Side-chain changes in a nanobody against a DUF3127 protein

The target was a DUF3127 domain-containing protein from Oscillospiraceae. Its modelled binding site combined a short helix with neighbouring strands and a loop.

Target sequence: MKVIGFRKSSFKGDDGQTVSGVNLFLTEKCEKGEGQSCDRVYITDQRLTACGYTPKIGDEVKLEYNRYGKCSGVRLAKF

Starting nanobody (VHH): QVQLVETGGGLVQPGGSLRLSCTASGFTFDDYVMTWYRQAPGKQRELVAVINDDGTLTNYTDSVRGRFTISRDNTKNMVYLQMNSLKPEDTAVYYCNVENSSSWGQGTQVTVSS

Modelled complex:
């Protein structure tokens, strides 16, 4: 997926704690369709630090998910 | 409801080693990133090491990279910090914490003196 934008964001979680992180705006070719699909994925600051990813427009990335469906990491796909 | 208990600190000579332990409760442990911080007297708390939810991704502040190793055991709700080649500048109270939490344990004192 290609990073086409990102925005820092903070909000209150379900337990009332402050959650701080980044929204990634991503595109990829629409499988079995036309044009591109778009996604917004939220990643906490700590998860970005753990995976060593700094958001940059134009990056081709792979998203990792945990067994709870949360995005647990972001990796550059171009190596 | 988050509870964090740090243990394993102590007095050690330069070049020595310590292993810190953190017992966590009050949240779904294997869904969260865990972080070690430290705070020296008169300084702000600083990040030392971070580990993702399943333990496959880690990162460190530059001053400890290659000397410290963070790990976790999701079956025991534990996070660890193996500290090797300790230096006097590593002297601080060490805290673990869970992703985006404002709850803190009492920490564990590490003192490195010649």
């Amino acid at each position: 997926m290609k990073v086409i934008g990102f925005r820092k964001s903070s909000f209150k979680g379900d337990d009332g704690q402050t959650v701080s992180g980044v929204n990634l705006f991503l595109t990829e070719k629409c499988e079995k369709g036309e044009g591109q699909s778009c996604d917004r994925v939220y990643i906490t600051d700590q998860r970005l630090t753990a995976c060593g990813y700094t958001p940059k427009i134009g990056d081709e990335v792979k998203l990792e998910y945990n067994r709870y469906g949360k995005c647990s990491g972001v990796r550059l796909a171009k190596f | 409801q988050v509870q964090l208990v740090e243990t394993g600190g102590g007095l050690v000579q330069p070049g020595g080693s310590l292993r810190l332990s953190c017992t966590a409760s009050g949240f779904t442990f294997d869904d969260y990133v865990m972080t070690w911080y430290r705070q020296a007297p008169g300084k702000q708390r600083e990040l030392v090491a971070v580990i993702n939810d399943d333990g496959t991704l880690t990162n460190y502040t530059d001053s400890v990279r290659g000397r410290f190793t963070i790990s976790r055991d999701n079956t025991k709700n534990m996070v660890y910090l193996q500290m090797n080649s300790l230096k006097p500048e590593d002297t601080a109270v060490y805290y673990c914490n869970v992703e985006n939490s404002s709850s803190w344990g009492q920490g564990t004192q590490v003192t490195v003196s010649s």

The target's helix supplied Q46, R47, T49, A50 and C51, and its loop supplied N66, R67, Y68 and K70. Strand residues including V19, T44, S72 and R75 completed a site rich in positive charge. Numbering ran sequentially along each chain, without an antibody scheme.

None of these nanobodies was made or assayed, and all structures and outcomes were computed. Each variant was built from, and compared with, the best design so far, called the reference. The starting nanobody was the first reference.

The first variant changed T to R at position 58 and N to L at position 59, both in CDR2, and predicted affinity fell sharply. T58 had only grazed the target's A50, while N59 had hydrogen-bonded to the backbone of target T49. The variant could not be placed reliably, so its contacts were unknown. Leucine's side chain cannot make that bond, and arginine added positive charge against a basic site, so either change may have hurt.

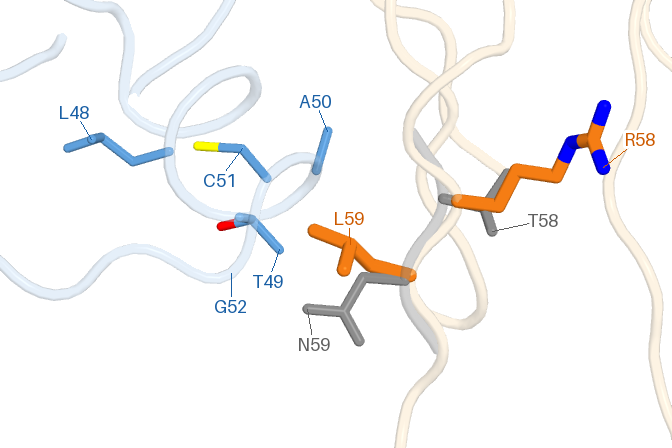
T to R at position 58 and N to L at position 59 are overlaid on the reference pose near target T49 and A50, with old side chains gray, new ones orange and target residues blue. The close-ups each come from a single predicted structure, whose polar contacts are dashed; only those that persist from model to model count as bonds in the text.

With D to N at position 31 in CDR1 and L to M at position 57 in CDR2, predicted affinity increased. N31 gave up a salt bridge to target K70 but kept backbone hydrogen bonds to the target's R47 and K70, a hydrogen bond to N66 and packing against Y68. L57 had rested on target C51, whereas the longer, more flexible methionine also reached G73 and R75. The binder's N52 gained a hydrogen bond to the backbone of target S72, and its D53 and N59 settled against target S72 and A50 respectively, although its E99 stopped packing against target R47. A closer CDR2 fit may explain the gain, but neither change was tested alone. Both were carried into the new reference.

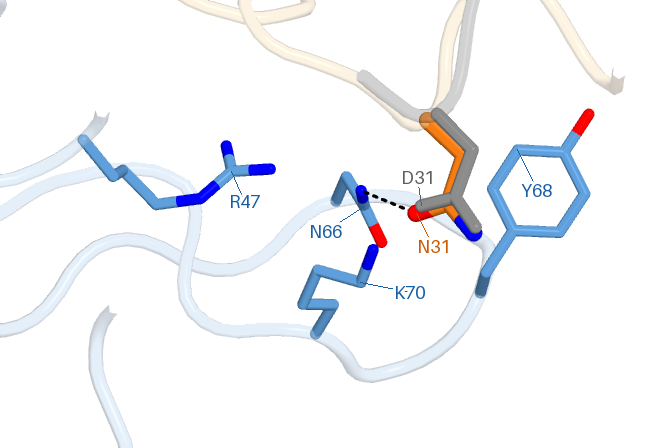
D to N at position 31 is shown with target R47, N66, Y68 and K70.

Changing D to S at position 30 in CDR1 lowered predicted affinity greatly. The aspartate had formed a salt bridge with target R67, and had both hydrogen-bonded to and leaned on Y68. The short, neutral serine made no lasting contact. The binder's T28 and N31 also lost contacts with the target loop, suggesting that D30 held this part of CDR1 in place.

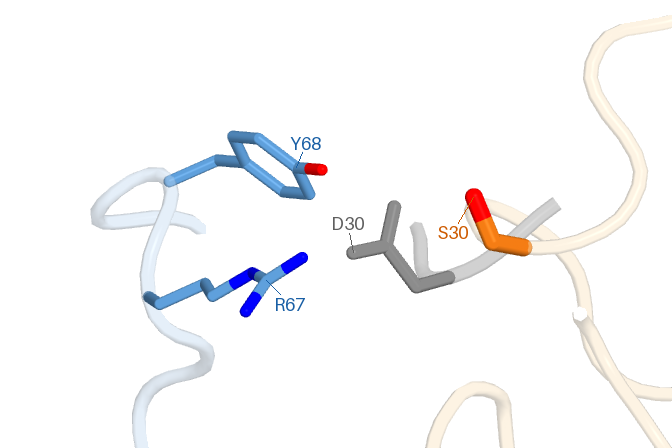
D to S at position 30 is shown with target R67 and Y68.

A variant with Y to M at position 32 in CDR1 and N to D at position 59 ranked far lower. Y32 had only brushed the target's R47 and K70, while N59 had engaged target T49 and A50. No dependable pose emerged. Aspartate lacks asparagine's side-chain hydrogen-bond donor, and the tyrosine may have supported the shape of CDR1, but the two effects could not be separated.

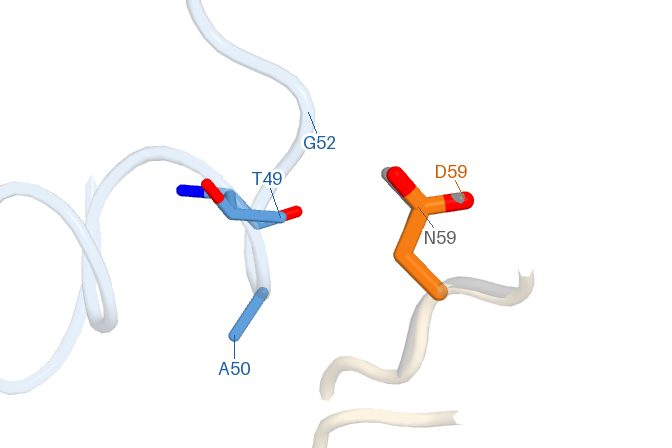
N to D at position 59 is overlaid on the reference pose near target T49, A50 and G52.

T to S at position 28 in CDR1 left predicted affinity about the same, and the reference kept threonine. T28 had lain against target Y68, which serine, one methyl group smaller, scarcely reached. That packing apparently contributed little.

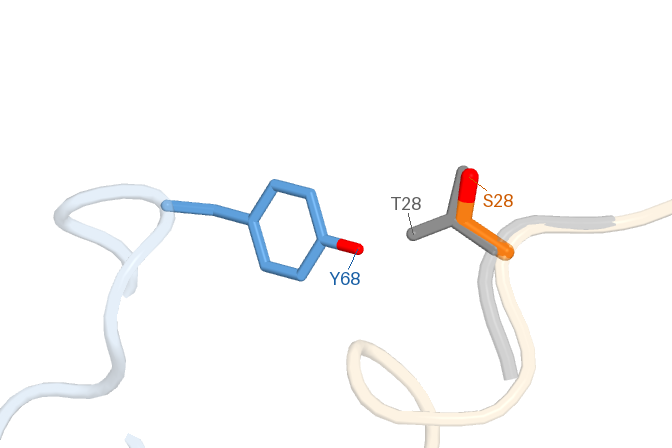
T to S at position 28 appears beside target Y68.

After D to S at position 53 in CDR2, predicted affinity was much lower. D53 had formed a salt bridge with the target's R47, hydrogen-bonded to its N66 and rested against its S72. Serine only skimmed the latter two. The binder also lost hydrogen bonds from N31 to target K70 and from N52 to target S72, so the carboxylate probably helped seat both CDR1 and CDR2.

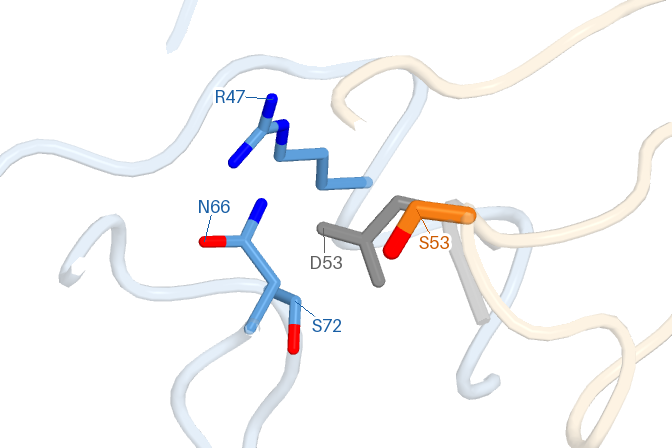
D to S at position 53 is shown with target R47, N66 and S72.

Combining D to N at position 30 with N to G at position 31 produced a large decrease in predicted affinity. Both original residues had gripped the target loop, and the variant had no trustworthy pose. Likely causes were the lost charge opposite target R67, the lost side chain beside N66 and Y68, or the flexibility that glycine brings.

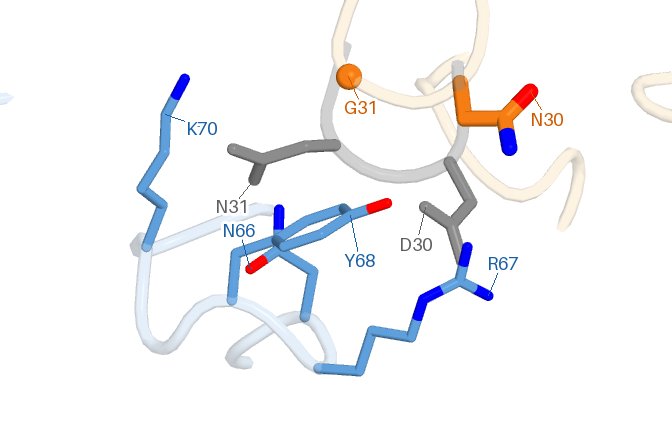
D to N at position 30 and N to G at position 31 appear with target N66, R67, Y68 and K70.

The next variant changed N to D at position 31 and N to D at position 100 in CDR3, and it ranked much lower. D31 regained its salt bridge with target K70 but lost the backbone hydrogen bond to that residue. D100 stayed against target V19 but lost a backbone hydrogen bond to Q17, and the binder's N52 and D53 lost their hold on target S72. Extra negative charge was evidently no sure benefit, even at this basic site.

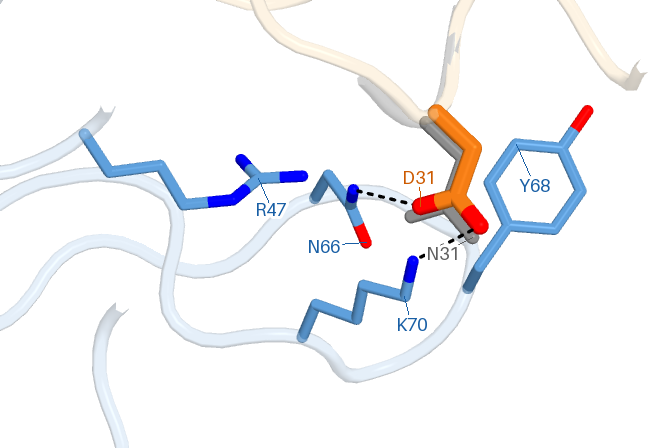
N to D at position 31 is shown with target R47, N66, Y68 and K70.

With T to W at position 56 in CDR2, predicted affinity decreased. Threonine had hardly reached target R75, whereas the large indole lay against both E64 and R75. However, the binder's N52 lost its hydrogen bond to target S72. The bulk may have shifted CDR2, costing more than the added packing returned.

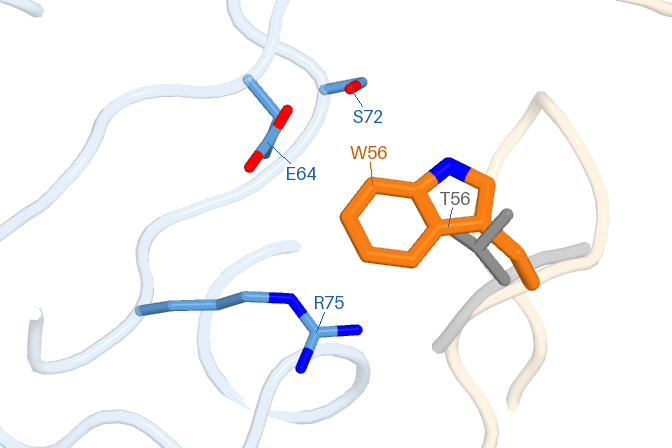
T to W at position 56 appears with target E64, S72 and R75.

T to Y at position 28 together with N to S at position 59 made predicted affinity fall steeply. Despite its size, tyrosine touched target Y68 less than threonine had. S59 kept the hydrogen bond to the backbone of target T49 and packed against that residue in place of A50. The binder's N52 and D53 again lost contacts with target S72, though these modest shifts did not fully explain so large a fall.

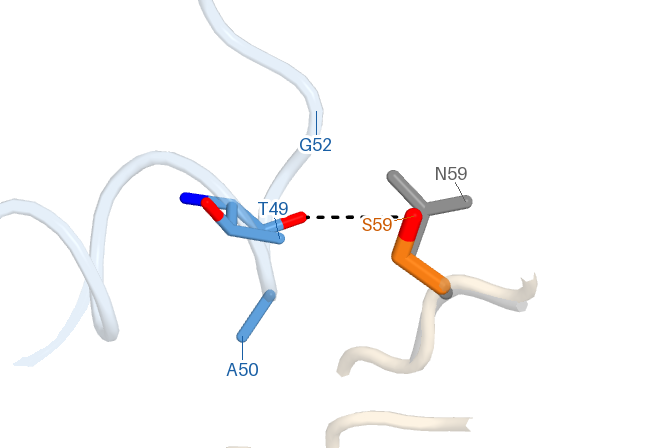
N to S at position 59 is shown with target T49, A50 and G52.

When V was changed to P at position 50, at the start of CDR2, predicted affinity rose. Proline sat against the target's T49 and A50 just as valine had, so the contacts did not explain the gain. Its ring restricts the backbone and may have steadied CDR2 in a suitable shape. This variant became the reference, carrying N31, P50 and M57.

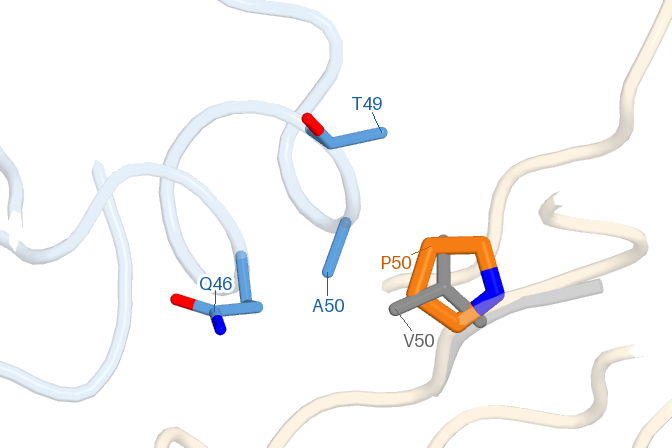
V to P at position 50 appears with target Q46, T49 and A50.

A variant pairing P to Y at position 50 with N to H at position 52 ranked far lower. P50 had fitted against the target helix and N52 had hydrogen-bonded to the backbone of target S72, but the variant found no convincing placement. Either of the larger aromatic side chains may have crowded the interface.

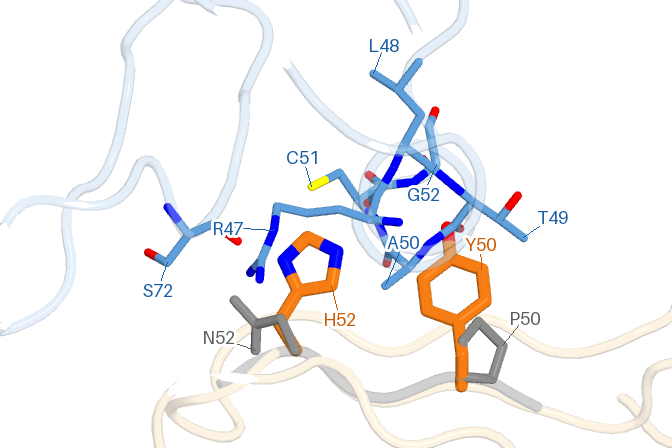
P to Y at position 50 and N to H at position 52 are overlaid on the reference pose near target T49, A50 and S72.

For N to R at position 31 with N to G at position 59, predicted affinity was far lower. N31 had contacted the target's N66, Y68 and K70, and N59 its T49 and A50. The new pose was too uncertain to read. Arginine may have been too long or been repelled by target K70, while glycine left no side chain to meet the helix.

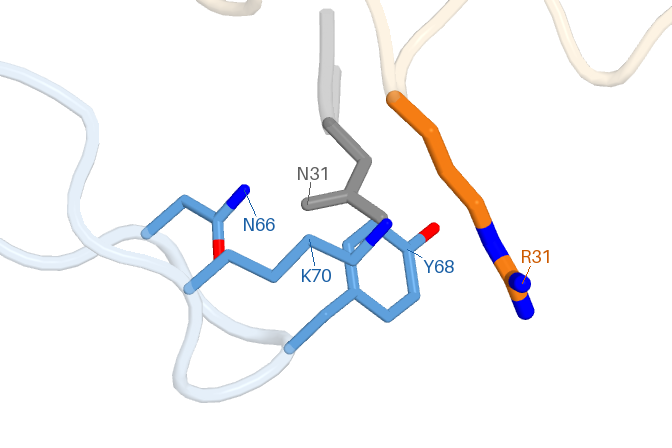
N to R at position 31 is shown with target N66, Y68 and K70.

Changing N to G at position 31 and N to Q at position 100 decreased predicted affinity. Glycine kept the backbone hydrogen bond to target K70 but lost the bond to N66 and the packing against Y68. In this reference, N100 had touched target V19 and hydrogen-bonded to Q46. Glutamine retained V19 and traded the Q46 bond for a backbone hydrogen bond to target Q17 and packing against T44. The CDR1 losses may have outweighed any CDR3 benefit, although neither change was isolated.

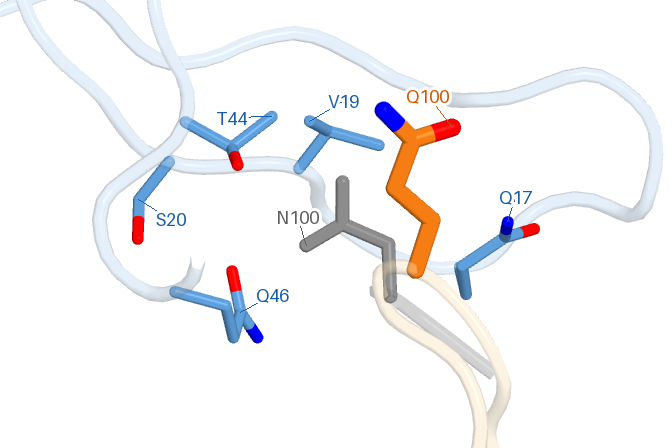
N to Q at position 100 appears with target Q17, V19, T44 and Q46.

With D to R at position 53 and E to D at position 99 in CDR3, predicted affinity fell a long way. Both original residues had formed salt bridges with target R47, and E99 had also hydrogen-bonded to the target's T44 and packed against T44 and Q46. No reliable complex was obtained. Arginine probably set like charges against each other, and the shorter aspartate may have fallen short of glutamate's partners.

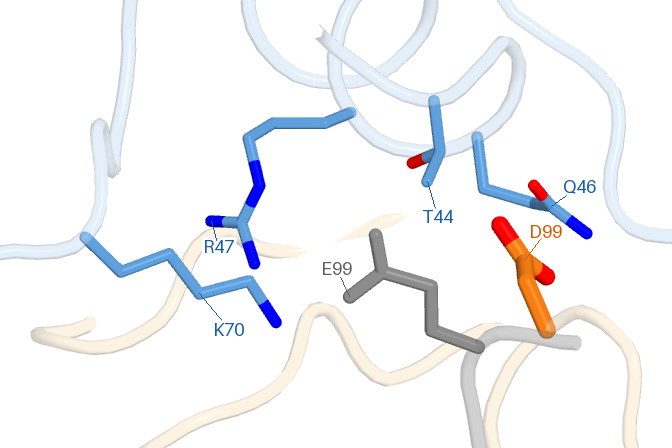
E to D at position 99 is overlaid on the reference pose near target T44, Q46 and R47.

The variant with Y to S at position 32 and N to D at position 52 ranked much lower. Y32 had made only glancing contact with the target, and N52 had bonded to the backbone of target S72. The variant's position on the target remained unresolved. Aspartate could not replace asparagine as a hydrogen-bond donor, if that was its role, and losing the aromatic ring may have loosened CDR1.

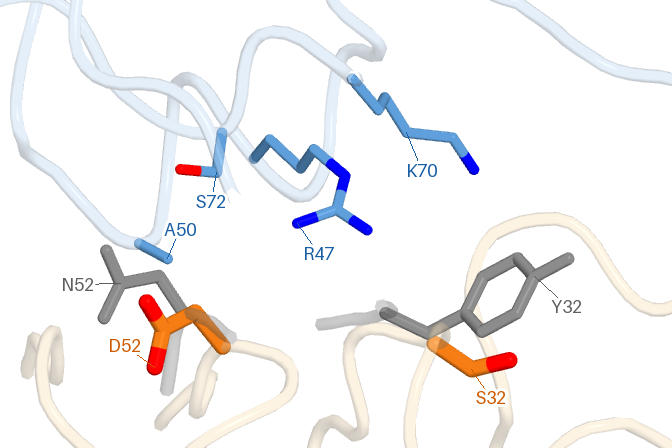
Y to S at position 32 and N to D at position 52 appear with target R47, A50, K70 and S72.

The best design overall carried D to N at position 31, V to P at position 50 and L to M at position 57. Its predicted affinity was far higher than that of the starting nanobody, and its interface was modelled with moderate confidence.

Final nanobody: QVQLVETGGGLVQPGGSLRLSCTASGFTFDNYVMTWYRQAPGKQRELVAPINDDGTMTNYTDSVRGRFTISRDNTKNMVYLQMNSLKPEDTAVYYCNVENSSSWGQGTQVTVSS

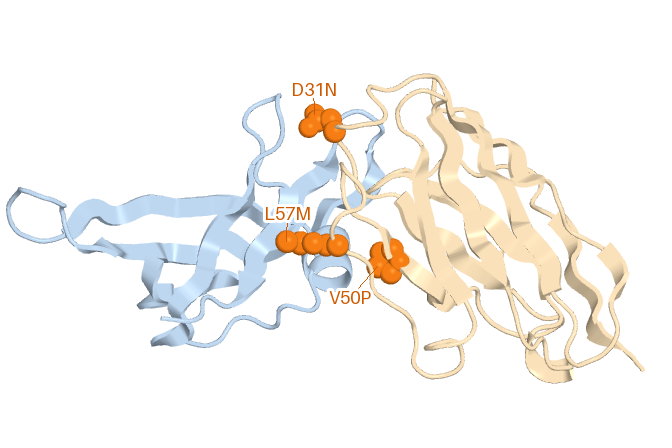
The whole final complex shows the target in pale blue and the binder in pale orange, with side chains that differ from the start as orange spheres.

The predictions favored acidic binder residues placed at particular target arginines: D30 at R67, and D53 and E99 at R47. The evidence was clearest for D30 and D53, where serine alone was very costly, whereas E99 was changed only in a pair. Around these, the best design used neutral amides, with N31 at the target's N66 and Y68, N52 and N59 at the backbones of its S72 and T49, and N100 at its V19 and Q46. Packing came from a compact proline at binder position 50 and the untested V33 against the helix, and from a flexible methionine at 57 across target C51, G73 and R75. Binder position 28 accepted threonine or serine.

The predictions disfavored removing the carboxylate at binder position 30 or 53, and putting tryptophan at 56. On the less specific evidence of paired changes, they also favored keeping the binder's Y32 and N59, and avoiding added arginines, aromatic residues at 50 and 52, and swaps of the interface asparagines for aspartate or glycine.